# Side-chain swaps in a minibinder against a YdhG-like protein

The target is a YdhG-like domain-containing protein from Archangiaceae.

Target sequence: MAARKTQAKKASAKKAPAKKTKASAPKKSGPEEVAEYLKQLEHPLKAEIEAVRELILGANRKIAERVKWNAPSFYYQQDLAAFHLRPRDCVHVVFVFPQGTMPADRFGFLEGDYKDRRMARFRSMAEIQEHKAGLVKLVNHWVRAIDQLSAA

Starting minibinder: MKLVREYIDPELKIYIYKDENNTLYVVLENEDGETVEFSIKVKPNVTEEQLDMFIFNIARDGQAKKIFESGDLEKALDEVFGEFYKLILQ

In silico complex, binder last:
Amino acid sequence: MAARKTQAKKASAKKAPAKKTKASAPKKSGPEEVAEYLKQLEHPLKAEIEAVRELILGANRKIAERVKWNAPSFYYQQDLAAFHLRPRDCVHVVFVFPQGTMPADRFGFLEGDYKDRRMARFRSMAEIQEHKAGLVKLVNHWVRAIDQLSAA
Amino acid sequence: MKLVREYIDPELKIYIYKDENNTLYVVLENEDGETVEFSIKVKPNVTEEQLDMFIFNIARDGQAKKIFESGDLEKALDEVFGEFYKLILQ
């Protein structure tokens, strides 16, 4: 038995007077944001990152992309996944599962035991191709789960 | 006290500071300008990846909203971080 001690204090926000510093500029589309991000990206496995991106987008037409968490990320109604780019020796992807949607299936590559997310770590283009079918199945399973939450 | 992470998007700002005693001071600001702050005592060897995952836990869909709207901040933080706390808390 381990008792965790957390010190958390909620402070009432000091609401700043409304400042008109937010110009409502037109936002770049998600694909434009990601394309620009990838153009600037320096990563040893950039080609592999781009391959995984194409596989996720190609798996289901409902999936959209944007930059979030300072990385290319994917969503449909809710966040599906994001690249985590700090690791330099693998393509590290965090998949997010809204409450009640965590699959029992690991699709051949999902790792971790968090309550609401799993990770994938691909170390080469060959490994990505090996798991291509599983990745496509995961994305489609996730989309169906999201559609079911929306219908409820 | 030293700023170790900064995350900014249109809906949420997160600032994480760390002191010499391995306490993280976390400041959240939502799009309405409201702020919440809290501190967490962490292990001496907290990694850059763990700090990234800490931000991820707050910034994913709906999690910051739980924190801002909670009448019980500690419970809200437990819901947002869950098992992640076991990896970083002292």

All structures and changes in binding described here are computed, not measured.

## Round 1: E48N, R60F, L89F

Binder E48 lies against target R86, R60 forms a salt bridge with target D116, and L89 has no stable contact. Together, the swaps are predicted to be strongly deleterious. The model cannot place the variant reliably. Losing charges that complement the target may contribute, but no swap is isolated.

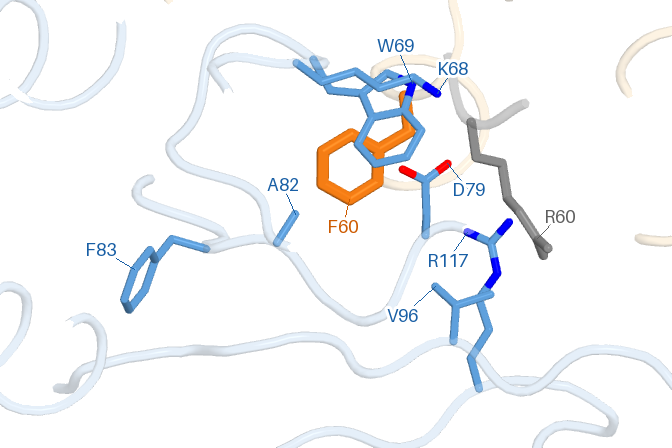
R60F near target W69, V96 and R117, with the old side chain gray, the new one orange and target residues blue. Only one of the repeated predictions is pictured each time, with dashes for its possible hydrogen bonds; the discussion ignores those that don't recur across predictions.

## Round 2: E48N, E49R, F56Y, E79Y

In the binder's first helix, E48 meets target R86, E49 pairs with target R121, and F56 rests on target W69, V94, V96 and R117. Binder E79 has no steady partner. This variant is far less likely to bind, by the model, and its placement is uncertain. Arginine at 49 would face a like charge, while tyrosine would bring a hydroxyl into a largely nonpolar patch.

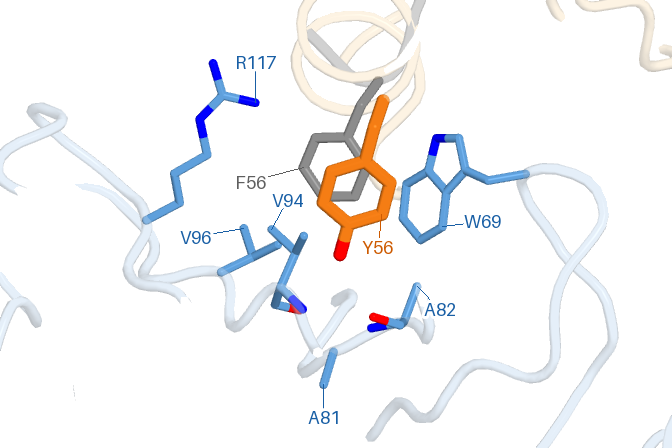
F56Y beside target W69, V94, V96 and R117.

## Round 3: F56A, F84S

Binder F56 covers the target patch around W69 and V94, and F84, in the fourth helix, contacts target Y114. The pair is expected to reduce affinity sharply. No dependable complex emerges, plausibly because small side chains leave both surfaces uncovered.

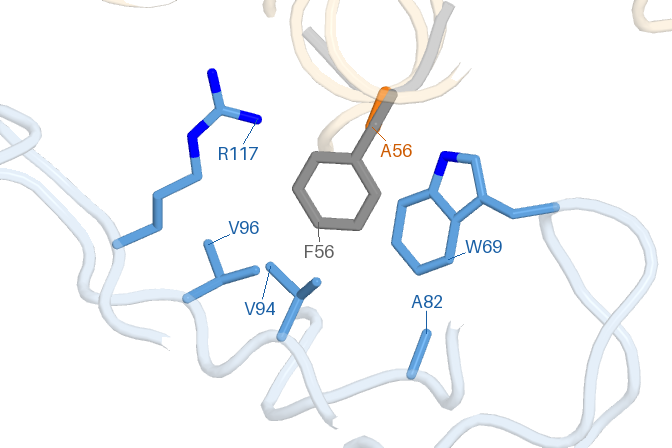
F56A with target W69, V94 and V96.

## Round 4: G33W, R60M, F68D

Of these binder residues, only R60 holds a steady contact, its salt bridge to target D116. The combination is predicted to be deleterious, so the starting design remains the running best. The binding mode is unresolved. The lost bridge could matter, but so could folding strain from replacing a glycine and putting a charge in place of a helical phenylalanine.

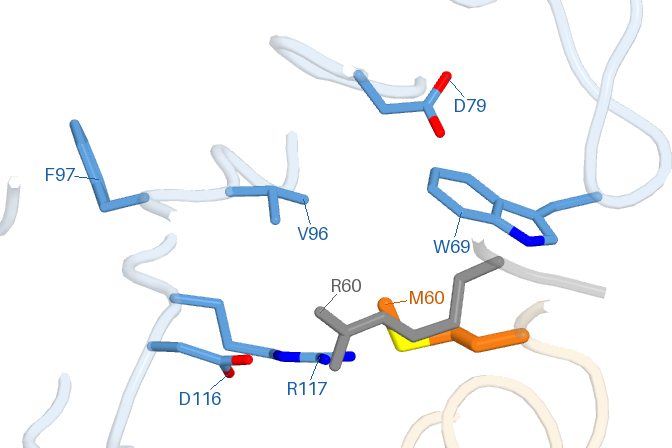
R60M near target V96, D116 and R117.

## Round 5: F56M, N57D

Binder F56 sits on target W69, V94, V96 and R117, while N57 hydrogen-bonds to that arginine. These swaps are expected to enhance affinity, and the variant becomes the running best.

Binder M56 retains target W69 and V94 and adds a backbone hydrogen bond to W69. Binder D57 forms a salt bridge with target R117. As the binder shifts, its A59 hydrogen-bonds to target K68 and its D61 pairs with target R66. A flexible hydrophobe and a complementary charge both seem suitable, though their contributions cannot be separated.

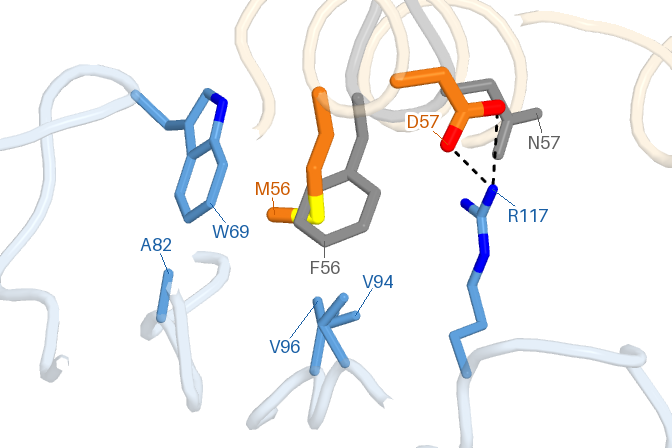
F56M and N57D with target W69, V94 and R117.

## Round 6: M53Q, L87H

Binder M53 nestles against target H84 and V94, and L87 against target Y114. The model makes this variant much less likely to bind than the running best and gives it no trustworthy orientation. Both swaps make nonpolar contacts more polar, which may be especially costly beside the target's valine.

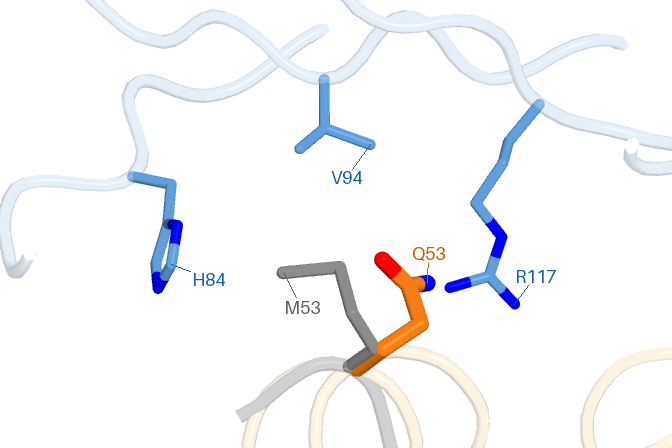
M53Q beside target H84, V94 and R117.

## Round 7: G33R, F38V, L73P, E83R

Binder F38, L73 and E83 touch target T6, A8 and K115, respectively, while G33 has no regular partner. Affinity is expected to fall. Binder R33 only grazes the target's N-terminal stretch, and the other new residues make no lasting contact. In the shifted complex, binder M53 leaves target H84. Arginine at 83 probably suits target K115 poorly, and the proline may disturb the fold.

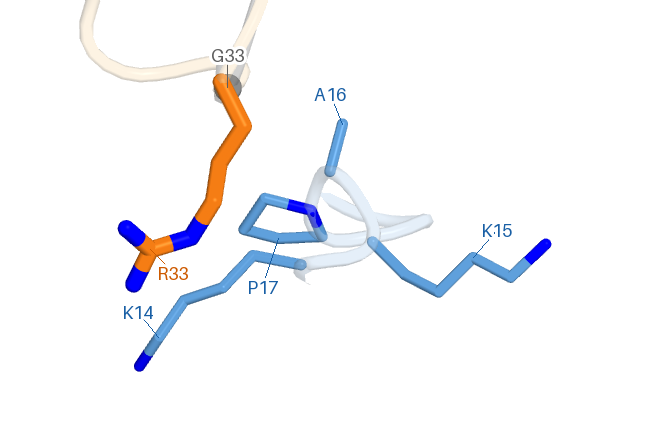
G33R near target K15, A16 and P17.

## Round 8: K41Q, E49Q, L89I

Binder E49 contacts target H84 and forms a salt bridge with target R121; K41 and L89 have no stable partners. The predicted effect is deleterious. Binder Q49 keeps target H84 but loses the bridge, and Q41 and I89 merely brush the target's N-terminus. The missing charge is a likely cause, although the binder also moves and its L87 leaves target Y114.

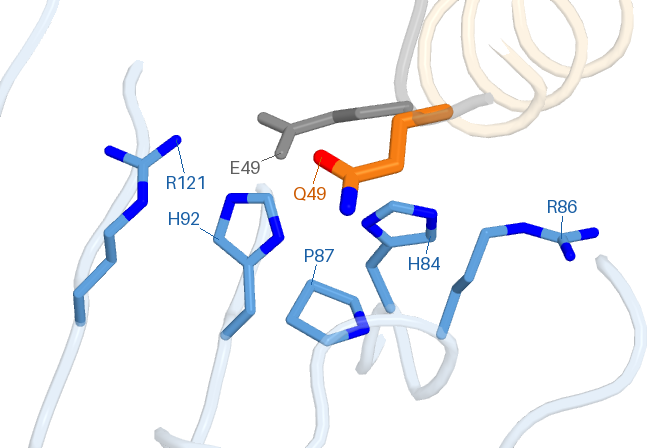
E49Q with target H84 and R121.

## Round 9: V27K, S39A, L87R

Binder L87 rests against target Y114, S39 skims target T6, and V27 has no steady contact. This set is predicted to be beneficial and is carried forward.

Binder R87 stays on target Y114, while K27 and A39 make no persistent contact. A shift brings binder D52 against target R86 and binder R60 against target W69. Arginine can lay its long chain and flat charged group along an aromatic ring, but the gain may also be indirect.

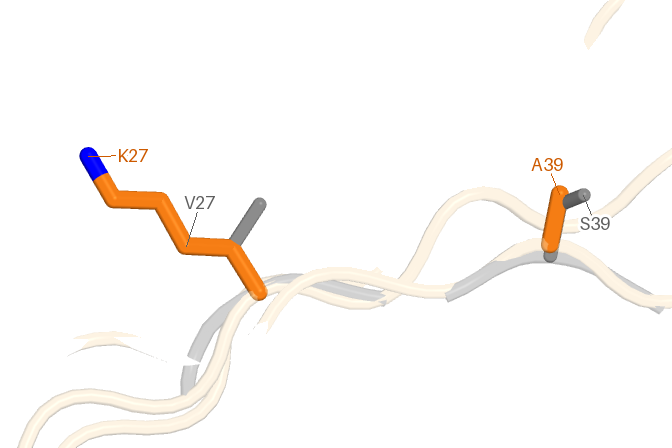
S39A and V27K, with no target residue close enough to draw.

## Round 10: E29L, D32E, E49A, D61E

Binder E49 engages target H84 and R121. Binder D61 forms salt bridges with target R66 and K68 and hydrogen bonds with target D79, whereas E29 and D32 lack steady partners. A large reduction in affinity is expected. Binder A49 loses its bridge, and E61 retains only an unfavorable proximity to target D79. New backbone hydrogen bonds to the target's N-terminal stretch apparently fail to compensate.

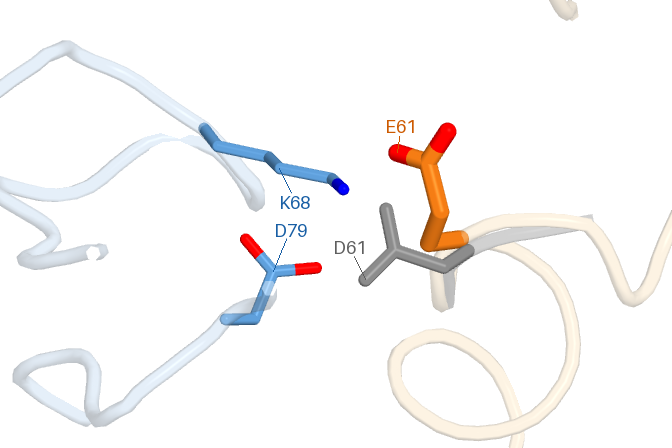
D61E near target K68 and D79.

## Round 11: E31K, E34A, I55Y, A59V

Binder I55 lightly touches target W69, and A59 contacts that ring and hydrogen-bonds through its backbone to target K68. Binder E31 and E34 have no firm contacts. The swaps are predicted to be neutral and are not retained.

Binder Y55 meets target W69 and hydrogen-bonds to the backbone of target N70, while V59 lies against target K68 and W69. However, binder Y7 loses its hold on the tryptophan, so the added bulk may simply trade contacts.

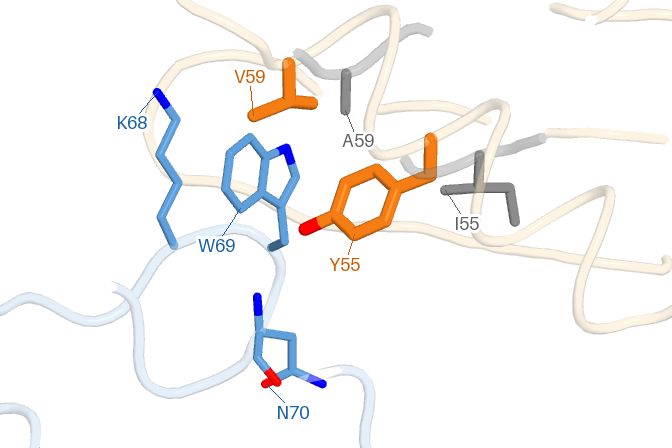
A59V and I55Y with target K68, W69 and N70.

## Round 12: R60M, L73D, L89K

Binder R60 lies across target W69 and V96 and pairs with target D116; L73 and L89 make no sustained contact. By the model, the variant is more likely to bind, and it becomes the running best.

Binder M60 keeps target V96 but gives up the salt bridge. The binder shifts, bringing its M53 against target M119, while K89 approaches the like charge of target R4. Methionine may fit better beside target V96 and R117. R60M also appeared in round 4, so that predicted loss may reflect its companion swaps or the earlier background.

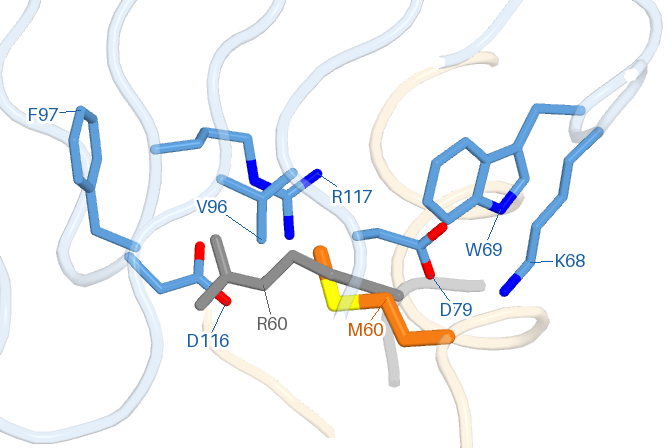
R60M among target W69, V96, D116 and R117.

## Round 13: Y7R, E83D, K89G

Binder Y7 contacts target W69, and K89 lies near target R4. Binder E83 reaches target Y114 and K115, hydrogen-bonding to the latter's backbone. The model predicts a strongly deleterious effect. Binder R7 still engages the tryptophan, but D83 only skims its former partners, and F84 comes off target Y114. Aspartate may be too short to hold the fourth helix against this target loop.

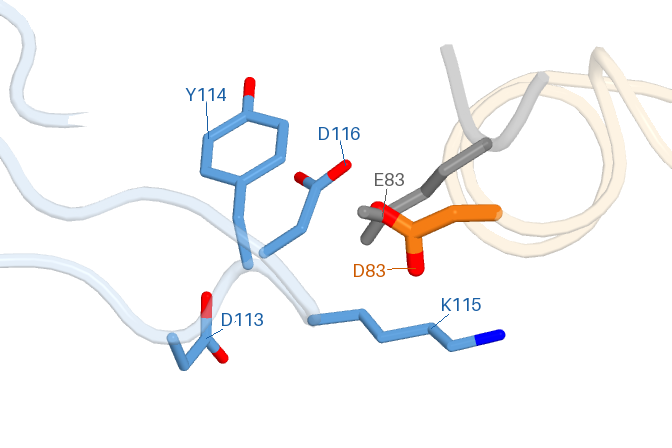
E83D beside target Y114, K115 and D116.

## Round 14: D9S, E37P, E48D, Q50E

Binder E48 leans on target R86, E37 brushes target Q7 and A8, and D9 and Q50 have no stable partners. Enhanced affinity is expected, and all four swaps join the running best. Binder D48 keeps target R86, which now also contacts binder R5, while the other new residues make no steady contact. These small differences do not clearly explain the gain.

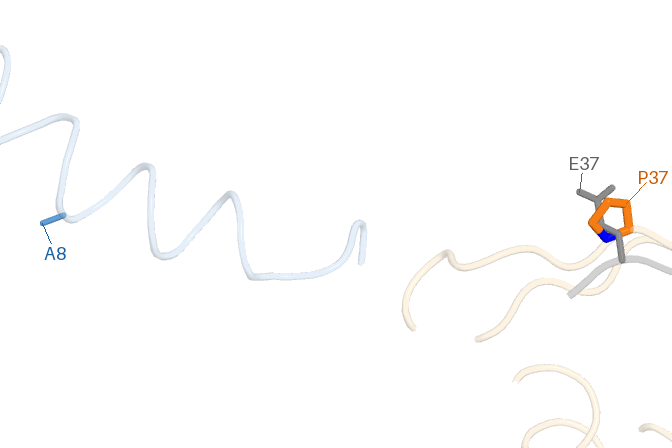
E37P near target A8.

## Round 15: R5A, D48E, M60R

Binder R5 and D48 both touch target R86, and M60 loosely contacts target W69, V96, D116 and R117. The variant is less likely to bind, by the model.

Binder E48 and R60 gain salt bridges to target R86 and D116, respectively. Yet R60 also approaches positively charged target R117, binder A5 scarcely reaches target R86, and binder M53 slips off target H84. Lost packing and repulsion may outweigh the added bridges.

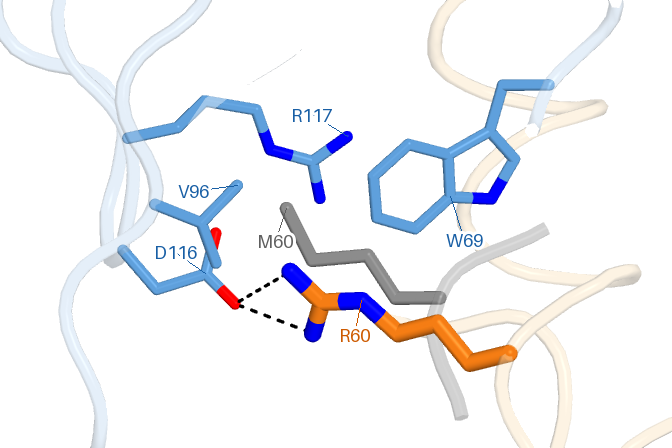
M60R with target V96, D116 and R117.

## Round 16: R5Q, M56L, M60R

Binder R5 contacts target R86, M56 covers target W69 and V94, and M60 sits loosely near target V96. These swaps are expected to reduce affinity substantially.

Binder L56 preserves both partners, but Q5 only grazes target R86, and R60 again combines a bridge to target D116 with proximity to R117. The binder moves, separating its E49 from target Y114 and R121 and its M53 from target M119. That displacement may account for the loss.

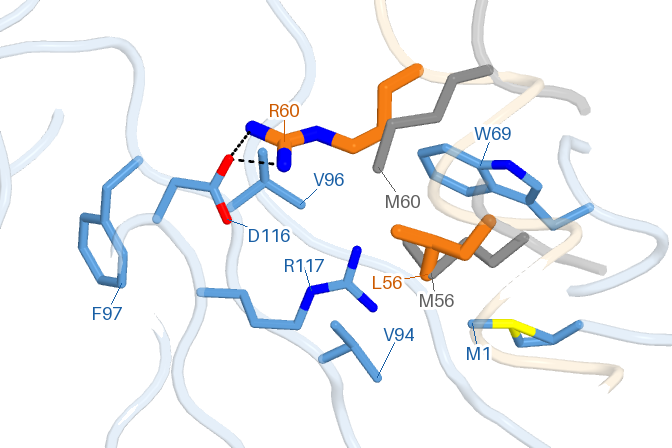
M60R and M56L with target W69, V94, D116 and R117.

## Round 17: M53R, D61Y, F84V

Binder M53 fits against target H84, V94 and M119, D61 pairs with target K68, and F84 contacts target Y114 and R117. The set is predicted to be highly deleterious, and the model settles on no reliable complex. A charge in a nonpolar site, a removed salt bridge and a lost aromatic ring could each contribute.

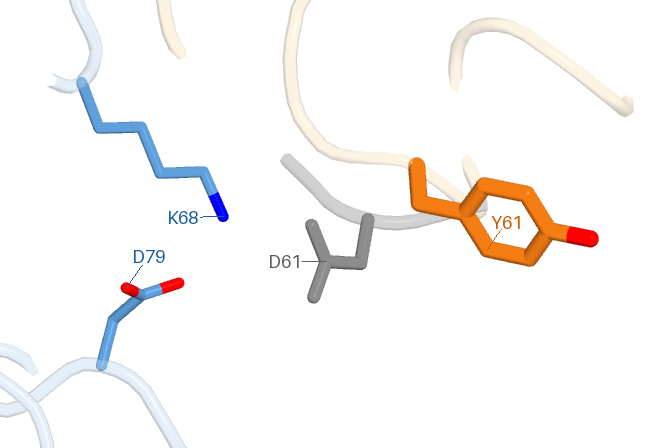
D61Y beside target K68 and D79.

## Round 18: R5L, A59L

Binder R5 lies against target R86 despite their like charges, and A59 lightly touches target K68 and W69. Binding becomes much less likely, by the model. Binder L59 presses against target W69, L5 keeps only a faint contact with target R86, and the binder shifts. Crowding at the tryptophan or loss of the arginine could be responsible, but the contacts do not settle which.

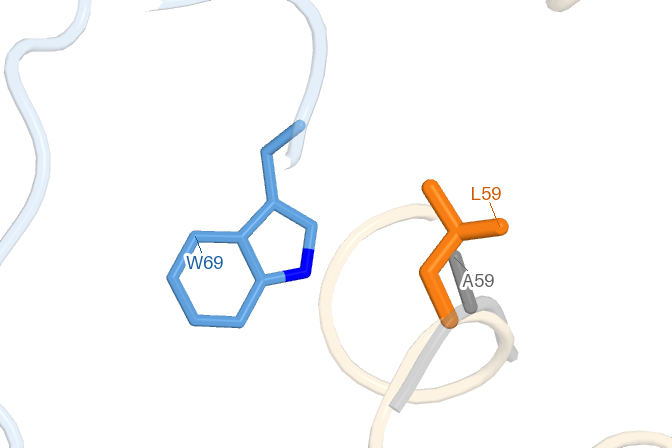
A59L next to target W69.

## The overall best design

The round 14 design is the overall best, combining the swaps from rounds 5, 9, 12 and 14. It is predicted to be far more likely to bind than the starting design, and its modelled interface is confident.

Final sequence: MKLVREYISPELKIYIYKDENNTLYVKLENEDGETVPFAIKVKPNVTDEELDMFIMDIAMDGQAKKIFESGDDEKALDEVFGEFYKRIKQ

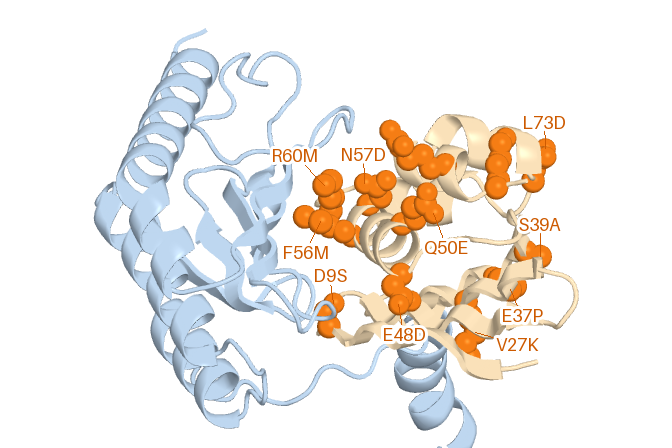
The final complex, with the target pale blue, the binder pale orange and side chains that differ from the start as orange spheres.

## What the predictions favor at this target

Because swaps were made in groups, these preferences are inferences. The predictions favor a binder helix with a flexible nonpolar center: M53 against target H84, V94 and M119, and M56 against target W69 and V94. Binder Y7 also covers the tryptophan. Acidic binder residues surround this center, with D48 and D52 at target R86, E49 at R121, D57 at R117 and D61 at K68.

A second binder helix holds the target loop around Y114. It favors a long glutamate at 83, an aromatic ring at 84 and arginine at 87. Elsewhere on the binder, the favored designs carry methionine at 60 and retain R5, even beside target R86.

The predictions argue against polar or charged residues at binder position 53, small residues at 56 and 84, removing the charge at 49, and replacing D61. Extra bulk at 59 brings no predicted benefit. Neither added contacts with the target's N-terminal stretch nor extra salt bridges reliably improve predicted binding when the central contacts are disturbed.